# A minibinder against translation initiation factor IF-2

The surface covered by this binder lay on translation initiation factor IF-2 from Actinomycetes. Built from helices and loops, it combined many acidic side chains with an uncharged patch of proline, tyrosine, cysteine, threonine and isoleucine. The binder was a 64-residue protein of three helices.

Target sequence: MTIRPTAAWRAEAARHADSGTPYTPQLLAATDSVLGAYEAEAADLGGTASDEAVLAAVRRVVLALNDIDAEHGAYCTIEREDLCEYIDTVLSERGVDVVALAARHGMDGDDIAGEWRDW

Starting binder: MSEKWQLYRKIDDEFRDFLREKFKENGLPPSKAYGRVKEAIKKFSEENQEIVRAYLALLRLVLQ

In silico complex, binder last:
């Protein structure tokens, strides 16, 4: 199924445990908690979910990630790219046509998270 | 922070400065400078797309 970007970050941290890594256990746990909540919201959605409900779920996860980055300062370009792609993939797997939704709202179909992202 | 992670962040800072500059040149919103680079690649010149790919490859190489 969908694999969280934190899986790769955890593997990287394990490979470099002695050399230091920005992927601390605290960052990984916080990010996983936020993504888990988003996954649960998305599970209650489907291809027939209202645009408002979908965008609210995206807004909530993005604002939560803003808070994590404000505390940890750990999301660089690769991490941001992977998180944004994951957010879209979770919706697509639930039957949401993200491109069509973005088009209806004048949003960038490749970056609907960008509406609220500070990271 | 290790030397590896200092290099990673330094390269990432230079990359984000590059993206911000090219966003302006291509009429893209400046607020997207830190967003999805895959979209930015589609609208950039071929030369600048290669530079974006080079930055992404370099960042991933540093992580190895």
């Amino acid at each position: 199924m969908t694999i969280r970007p934190t899986a790769a970050w955890r593997a990287e941290a394990a490979r470099h445990a002695d050399s230091g890594t920005p992927y601390t256990p605290q960052l990984l746990a916080a990010t996983d908690s936020v993504l888990g909540a988003y996954e649960a919201e998305a599970a209650d959605l489907g291809g027939t979910a209202s645009d408002e409900a979908v965008l609210a779920a995206v807004r909530r996860v993005v604002l939560a990630l803003n808070d994590i980055d404000a505390e940890h300062g750990a999301y660089c370009t690769i991490e941001r790219e992977d998180l944004c792609e994951y957010i879209d993939t979770v919706l697509s797997e639930r039957g949401v046509d993200v491109v069509a939704l973005a088009a209806r709202h004048g949003m960038d179909g490749d970056d609907i998270a960008g509406e609220w992202r500070d990271w | 922070m290790s030397e590896k992670w200092q290099l990673y962040r330094k390269i990432d800072d230079e990359f984000r400065d590059f993206l911000r500059e090219k966003f302006k040149e291509n009429g893209l919103p400046p607020s997207k400078a830190y967003g999805r680079v895959k979209e930015a690649i589609k609208k950039f010149s071929e030369e600048n797309q290669e530079i974006v790919r080079a930055y992404l490859a370099l960042l991933r190489l540093v992580l190895q």

All structures and binding outcomes here were computed, and none was tested by experiment. Each round placed substitutions in the template, meaning the best binder up to that point.

## Round 1: S2→N + D12→L

Binder S2 hydrogen-bonded to the backbone of target S19. D12, in the first helix, lay against target C76 and T77 and hydrogen-bonded to the threonine's backbone and side chain. In the template, the pair seemed strongly unfavorable to predicted binding. No reliable complex emerged. Leucine cannot accept aspartate's hydrogen bonds, a plausible cause, although S2→N may have contributed.

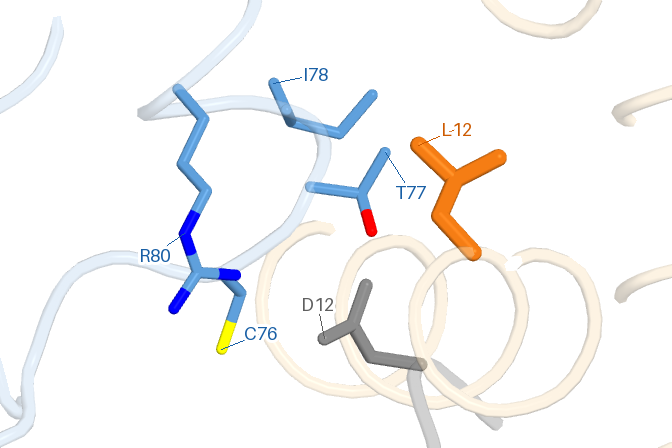
D12→L overlaid on the template's pose near target C76 and T77, with the old side chain gray, the new one orange and target residues blue. Dashes in these pictures mark polar contacts in a single prediction; a bond that most other predictions lack is treated as absent in the text.

## Round 2: W5→K + V37→G

W5, in the binder's first helix, rested on target T21, P22 and Y23, while the backbone of V37, in the second, bonded to target E81. The predicted effect on binding was severely detrimental, and the binder's placement became uncertain. Lysine lacks the indole's broad face and glycine tends to loosen helices, so either could have been responsible.

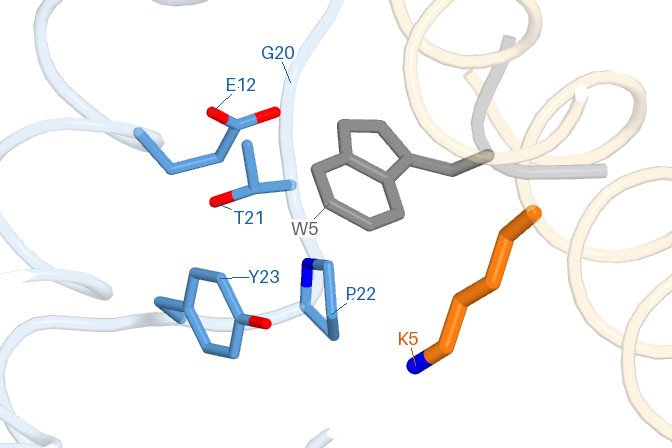
W5→K beside target T21, P22 and Y23.

## Round 3: R9→K + R36→E

Binder R9 donated a hydrogen bond to the backbone of target G73. R36, in the loop after the first helix, formed salt bridges with target E81 and D88. Against the template, the variant was computed to be far worse, with no dependable binding geometry. Reversing a charge among so many carboxylates was probably more disruptive than the conservative exchange at position 9.

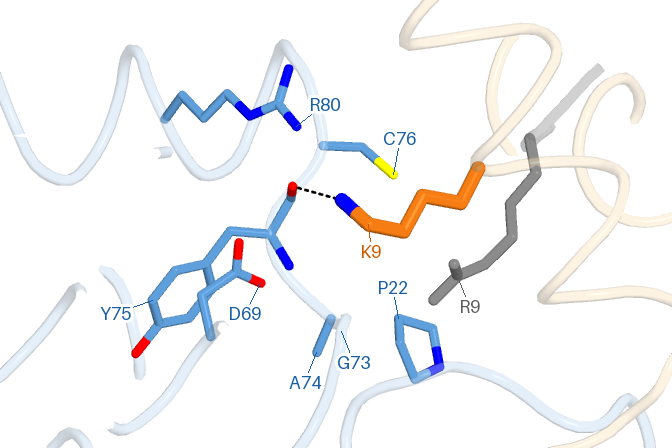
R9→K near target P22, G73 and C76.

## Round 4: Y8→E + Y34→E

Binder Y8 lay against target C76 and E79 and hydrogen-bonded to the latter; Y34, in the loop, bonded through its backbone to target R117. With both substitutions, the complex was expected to form much less readily. Its arrangement was unresolved, but exchanging aromatic rings for carboxylates plausibly cost packing and brought repulsion, especially near target E79.

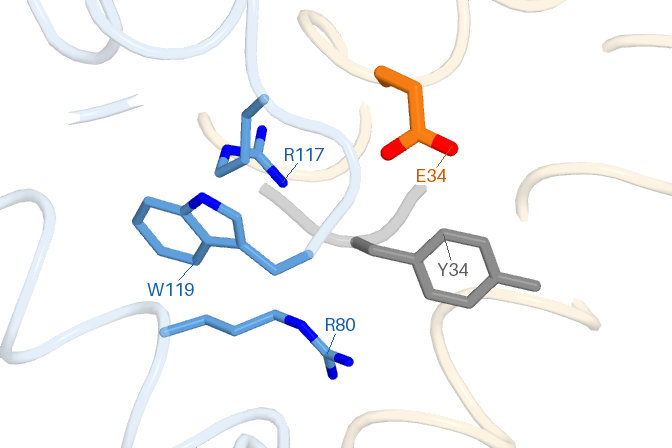
Y34→E overlaid on the template's pose near target R80, R117 and W119.

## Round 5: K38→R + L56→W

K38, in the binder's second helix, grazed target E81, and L56, in the third, grazed target I78. Predicted affinity fell far below the template's, and the variant could not be placed reliably. Such slight original contacts did not explain the loss, though the larger side chains may have lacked room.

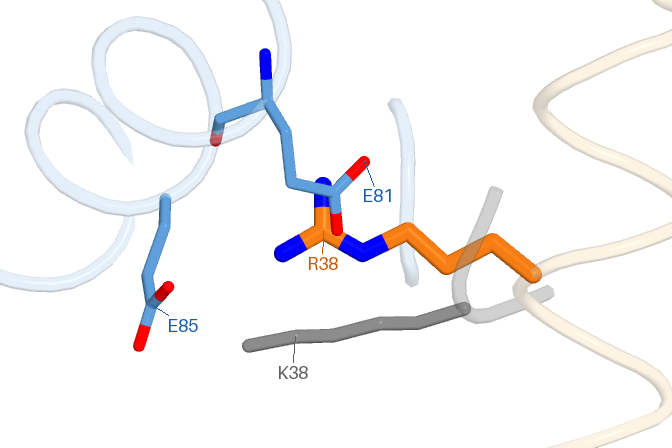
K38→R overlaid on the template's pose near target E81 and E85.

## Round 6: Y8→M + K42→L

Binder Y8 met target C76 and E79, whereas K42, in the second helix, had no persistent partner. Together, the substitutions appeared highly unfavorable to modelled binding and left no trustworthy structure. Methionine offers neither ring nor hydroxyl. As in round 4, losing the tyrosine was a likely cause, though neither round isolated it.

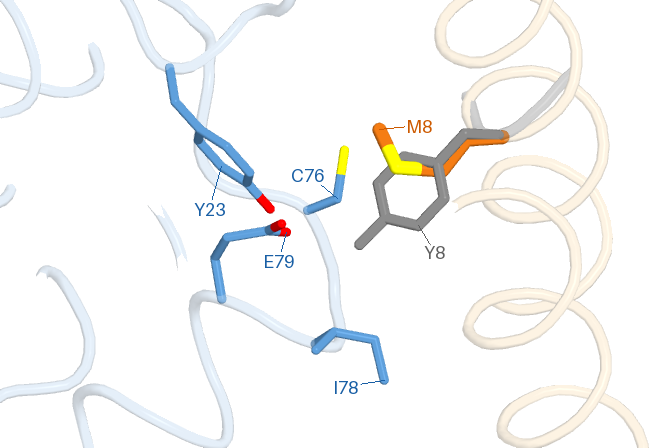
Y8→M overlaid on the template's pose near target C76 and E79.

## Round 7: D12→W + K32→N

Binder D12 held its hydrogen bonds to target T77, while loop residue K32 only skimmed target D111, G114 and E115. The computed effect was sharply detrimental, and no clear binding mode remained. Tryptophan was probably too bulky for the aspartate's site and, like leucine, could not reproduce its bonds.

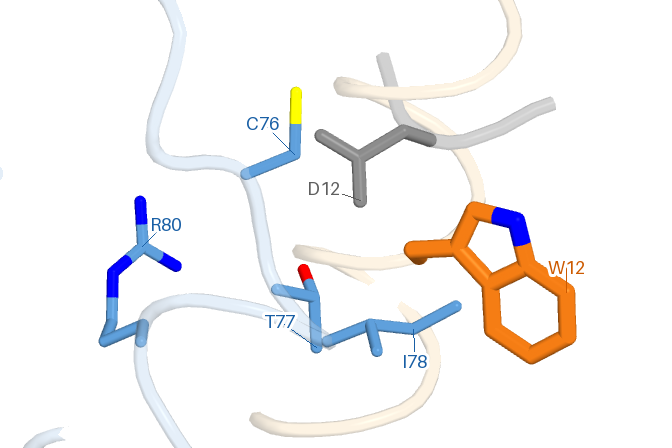
D12→W beside target C76, T77 and I78.

## Round 8: Y34→A + V37→A + E39→V

The backbones of binder Y34 and V37 bonded to target R117 and E81 respectively, and E39 sat against the like-charged target D110. This variant was predicted to be worse than the template, and its contacts could not be assigned. Removing an acid should have eased repulsion, so lost side-chain bulk, perhaps the ring of Y34, may have outweighed that relief.

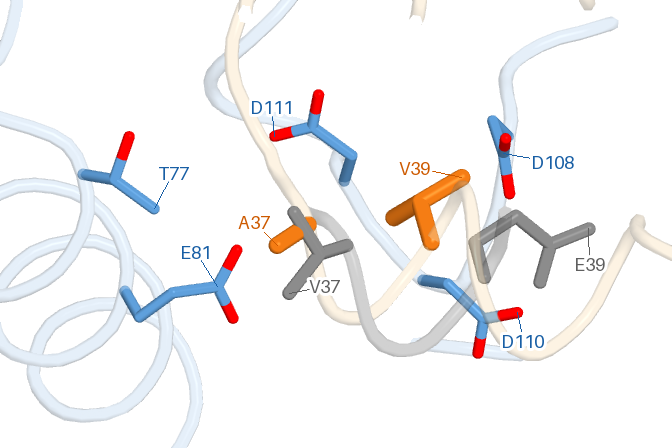
E39→V and V37→A near target E81 and D110.

## Round 9: R9→F + V62→I

R9, in the binder's first helix, reached the backbone of target G73; V62, in the third, made no lasting contact. With these substitutions, the complex was predicted to form more readily, and the variant became the template.

F9 settled against target P22 and C76, while I62 stayed out of the interface. Binder D12 lost its packing against target T77, and Y34 its bond to target R117. Covering a nonpolar patch with an aromatic ring probably repaid these losses, although an effect of I62 on the fold could not be excluded.

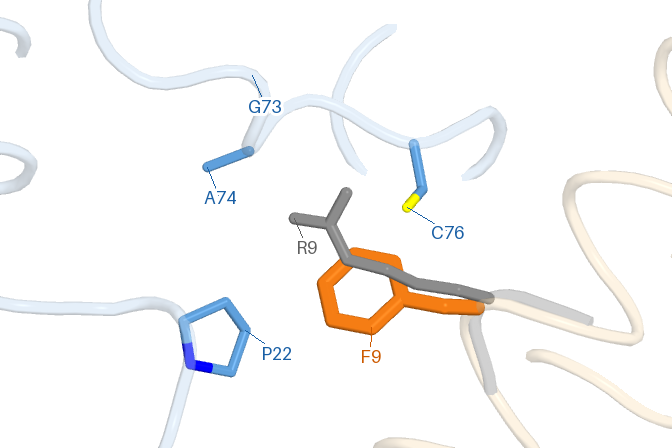
R9→F beside target P22, G73 and C76.

## Round 10: W5→I + L63→A

Binder W5 now covered target E12, T21, P22 and Y23, and L63, at the end of the third helix, touched target I78. Modelled affinity dropped steeply relative to the template, with no credible orientation for the binder. Both substitutions removed nonpolar surface, and the result agreed with round 2 in suggesting a need for the large ring at position 5.

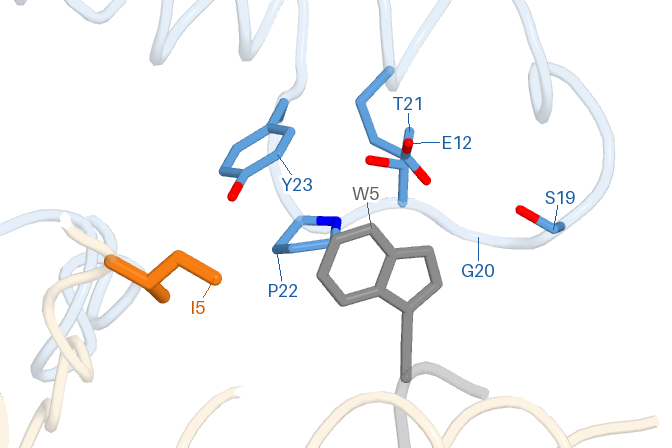
W5→I overlaid on the template's pose near target T21, P22 and Y23.

## Round 11: V37→A + E39→V + L63→K

Binder V37 leaned on target E81, E39 touched target G109 close to the acidic D110, and L63 met target I78. Placed in the template, the set seemed strongly favorable to predicted binding, and all three were carried forward.

K63 formed salt bridges with target E12 and E79 and a hydrogen bond with target Y23. A37 lay against target E81 and bonded to it through the backbone, while V39 rested on target D110 without a competing charge. The D12 and Y34 contacts lost in round 9 returned, and binder A33 met target D118, although binder R60 lost a salt bridge to target D82.

V37→A and E39→V had also appeared in round 8, so the difference may have lain in adding K63, keeping Y34 or using the newer template. Better charge complementarity was the likeliest reading.

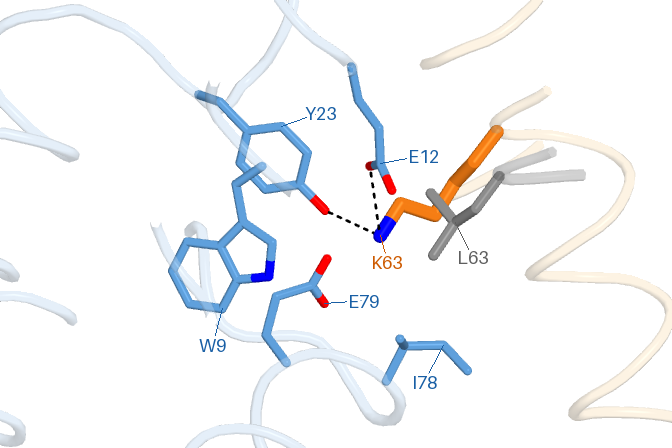
L63→K among target E12, Y23, I78 and E79.

## Round 12: S31→R + A33→G

In the binder's loop, S31 brushed target G114 and R117, and A33 lay against target D118 and W119. The predicted effect on binding was favorable, and both substitutions entered the template.

R31 made salt bridges with target D111 and E115 and hydrogen bonds to the backbone of target D111 and G114. G33 bonded backbone to backbone with target R117. Arginine presumably reached acids that serine could not, while removing a methyl group may have let the two main chains approach.

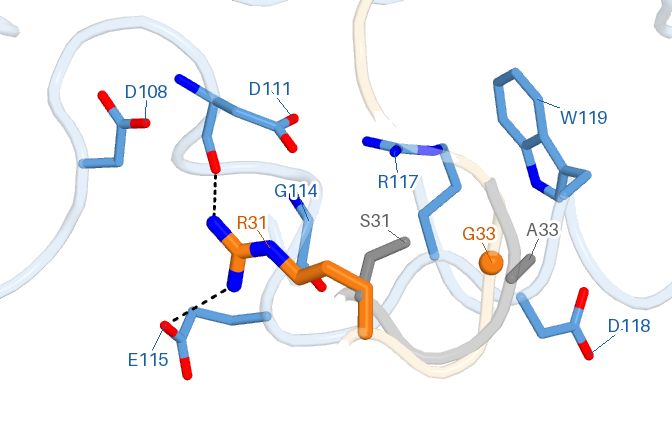
S31→R and A33→G near target D111, E115, R117 and D118.

## Round 13: R31→S + G33→A + K63→L

Binder R31 paired with target D111 and E115, G33 with the backbone of target R117, and K63 with target E12 and E79. Restoring their starting identities gave a far worse prediction than the template, without a well-defined complex. Since A37 and V39 remained, those two were apparently insufficient to hold the interface once the charges and glycine were gone.

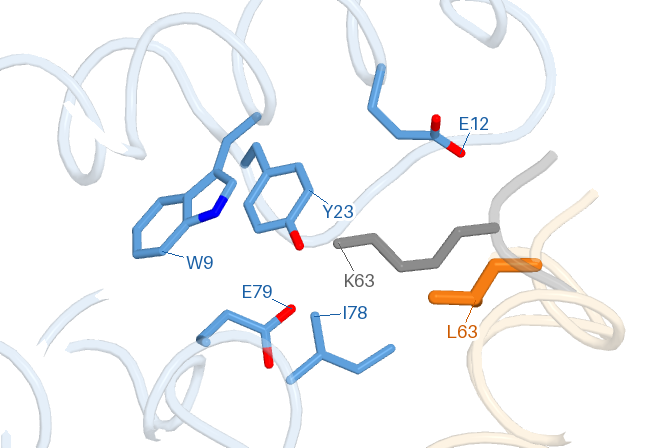
K63→L near target E12, Y23 and E79.

## Round 14: F9→Y + D12→K + K32→G

Binder F9 covered target P22 and C76, D12 bonded to target T77, and K32 lay along target D118. After these substitutions, the complex was expected to form far less readily, and its geometry was uncertain. Lysine cannot stand in for a hydrogen-bond acceptor, making D12→K the leading suspect, though the added hydroxyl or a looser loop could also have mattered.

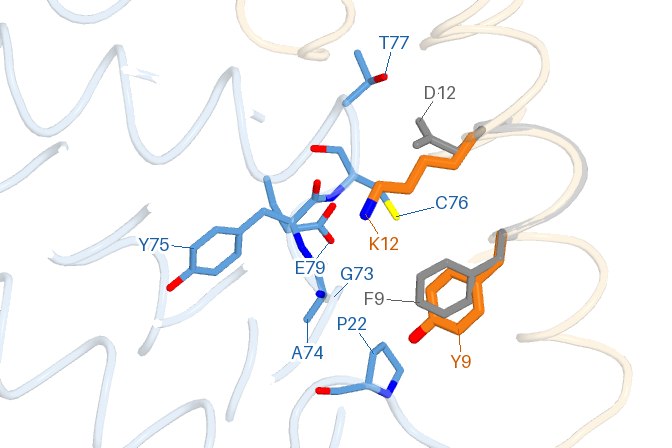
D12→K and F9→Y overlaid on the template's pose near target P22, C76 and T77.

## Round 15: F9→N + L56→F

Binder F9 sat on target P22 and C76, while L56 made only glancing contact with target T77 and I78. Computed affinity decreased greatly relative to the template.

F56 pressed against target T77, I78 and E81, but N9 scarcely reached target C76. Binder W5 lost contact with target Y23, and R31 lost its bonds to the target backbone. A small polar residue probably left the nonpolar patch exposed, and the added bulk at 56 may have shifted the binder.

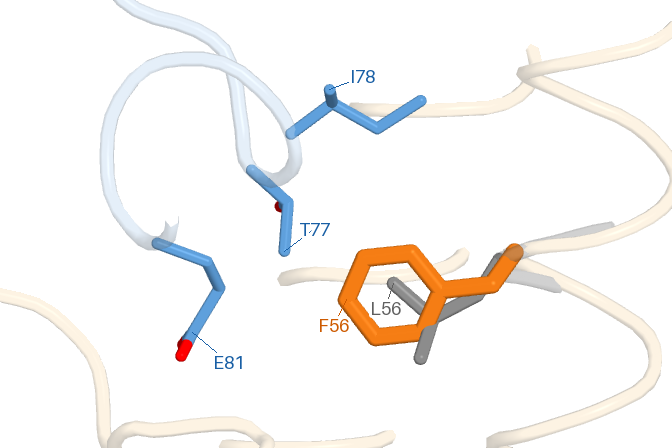
L56→F beside target T77, I78 and E81.

## Round 16: L19→Q + L56→W

L19, in the binder's first helix, lightly touched target T77 and R80, as L56 did target T77 and I78. The pair appeared unfavorable to predicted binding. Q19 kept a faint contact with target T77, and W56 lay against target E81. These contacts explained little; both leucines may instead have served the packing of the binder's own helices.

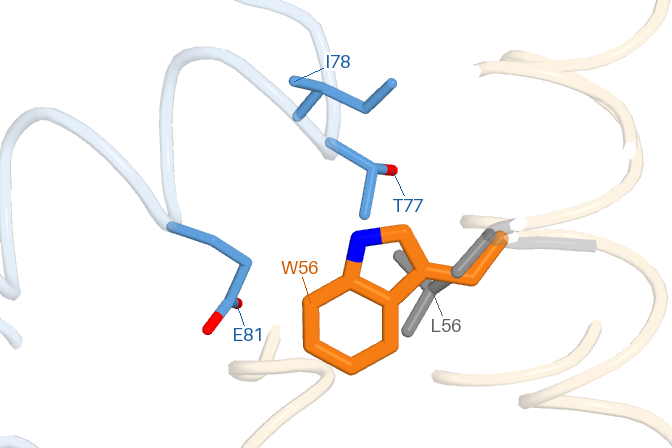
L56→W beside target T77, I78 and E81.

## Round 17: R31→H + A37→Y

Binder R31 engaged target D111, G114 and E115, and A37 sat close against target E81. The modelled effect on binding was strongly detrimental.

H31 retained only a marginal contact with target D111. Y37 lay against target T77 and E81, and binder K38 also met that glutamate, but binder R36 lost its salt bridge to target E85 and its packing against target R80 and R117. Histidine, shorter and mostly neutral, was probably a poor replacement for arginine, and tyrosine may have displaced the neighboring loop.

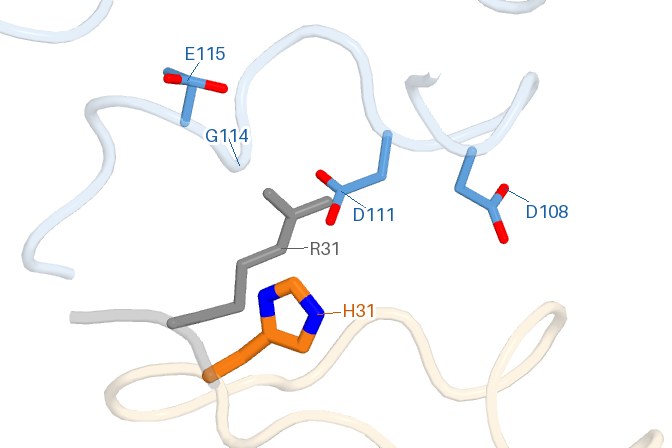
R31→H near target D111, G114 and E115.

## Round 18: G33→A + K42→E

Binder G33 shared a main-chain hydrogen bond with target R117, and K42 by now formed a salt bridge with target D110. Compared with the template, the variant was predicted to be far worse and had no convincing bound position. Glutamate would have turned attraction into repulsion, and alanine may have hindered the loop's close approach.

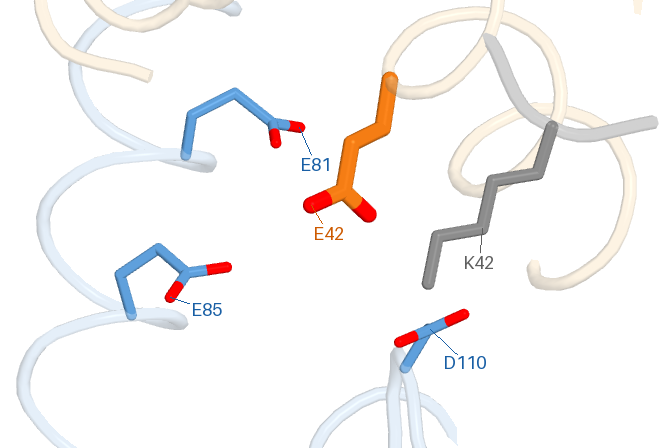
K42→E overlaid on the template's pose near target E81, E85 and D110.

## The resulting binder

The best design was the variant from round 12, predicted to bind far better than the starting binder. It carried R9→F + V62→I from round 9, V37→A + E39→V + L63→K from round 11, and its own S31→R + A33→G. Its interface was modelled with confidence.

Final binder: MSEKWQLYFKIDDEFRDFLREKFKENGLPPRKGYGRAKVAIKKFSEENQEIVRAYLALLRLIKQ

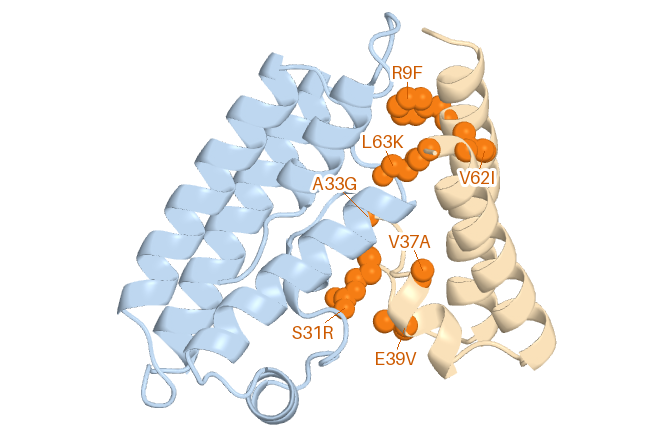
The whole final complex, with the target pale blue, the binder pale orange and side chains that differ from the start as orange spheres.

## What the target asked of a binder

Because substitutions always came in groups, the preferences of single positions remained inferences. Along the binder's first helix, the predictions favored aromatic rings over the uncharged patch: W5 on target T21, P22 and Y23, F9 on target P22 and C76, and Y8 on target C76 with a hydrogen bond to target E79. Beside them, they favored the compact acceptor D12 for target T77.

Elsewhere, they favored long, positively charged side chains facing the target's acids. Binder R31 paired with target D111 and E115, R36 with target E81 and E85, K38 with target E85 and D110, K42 with target D110, and K63 with target E12 and E79. The preferred design also had glycine at 33 and alanine at 37, where its backbone met the target, a retained tyrosine at 34, and an uncharged residue at 39.

The predictions disfavored variants that added acids opposite this acidic surface, removed the first helix's rings, replaced D12, or put bulky aromatics at binder positions 37 and 56, even where those rings made new contacts.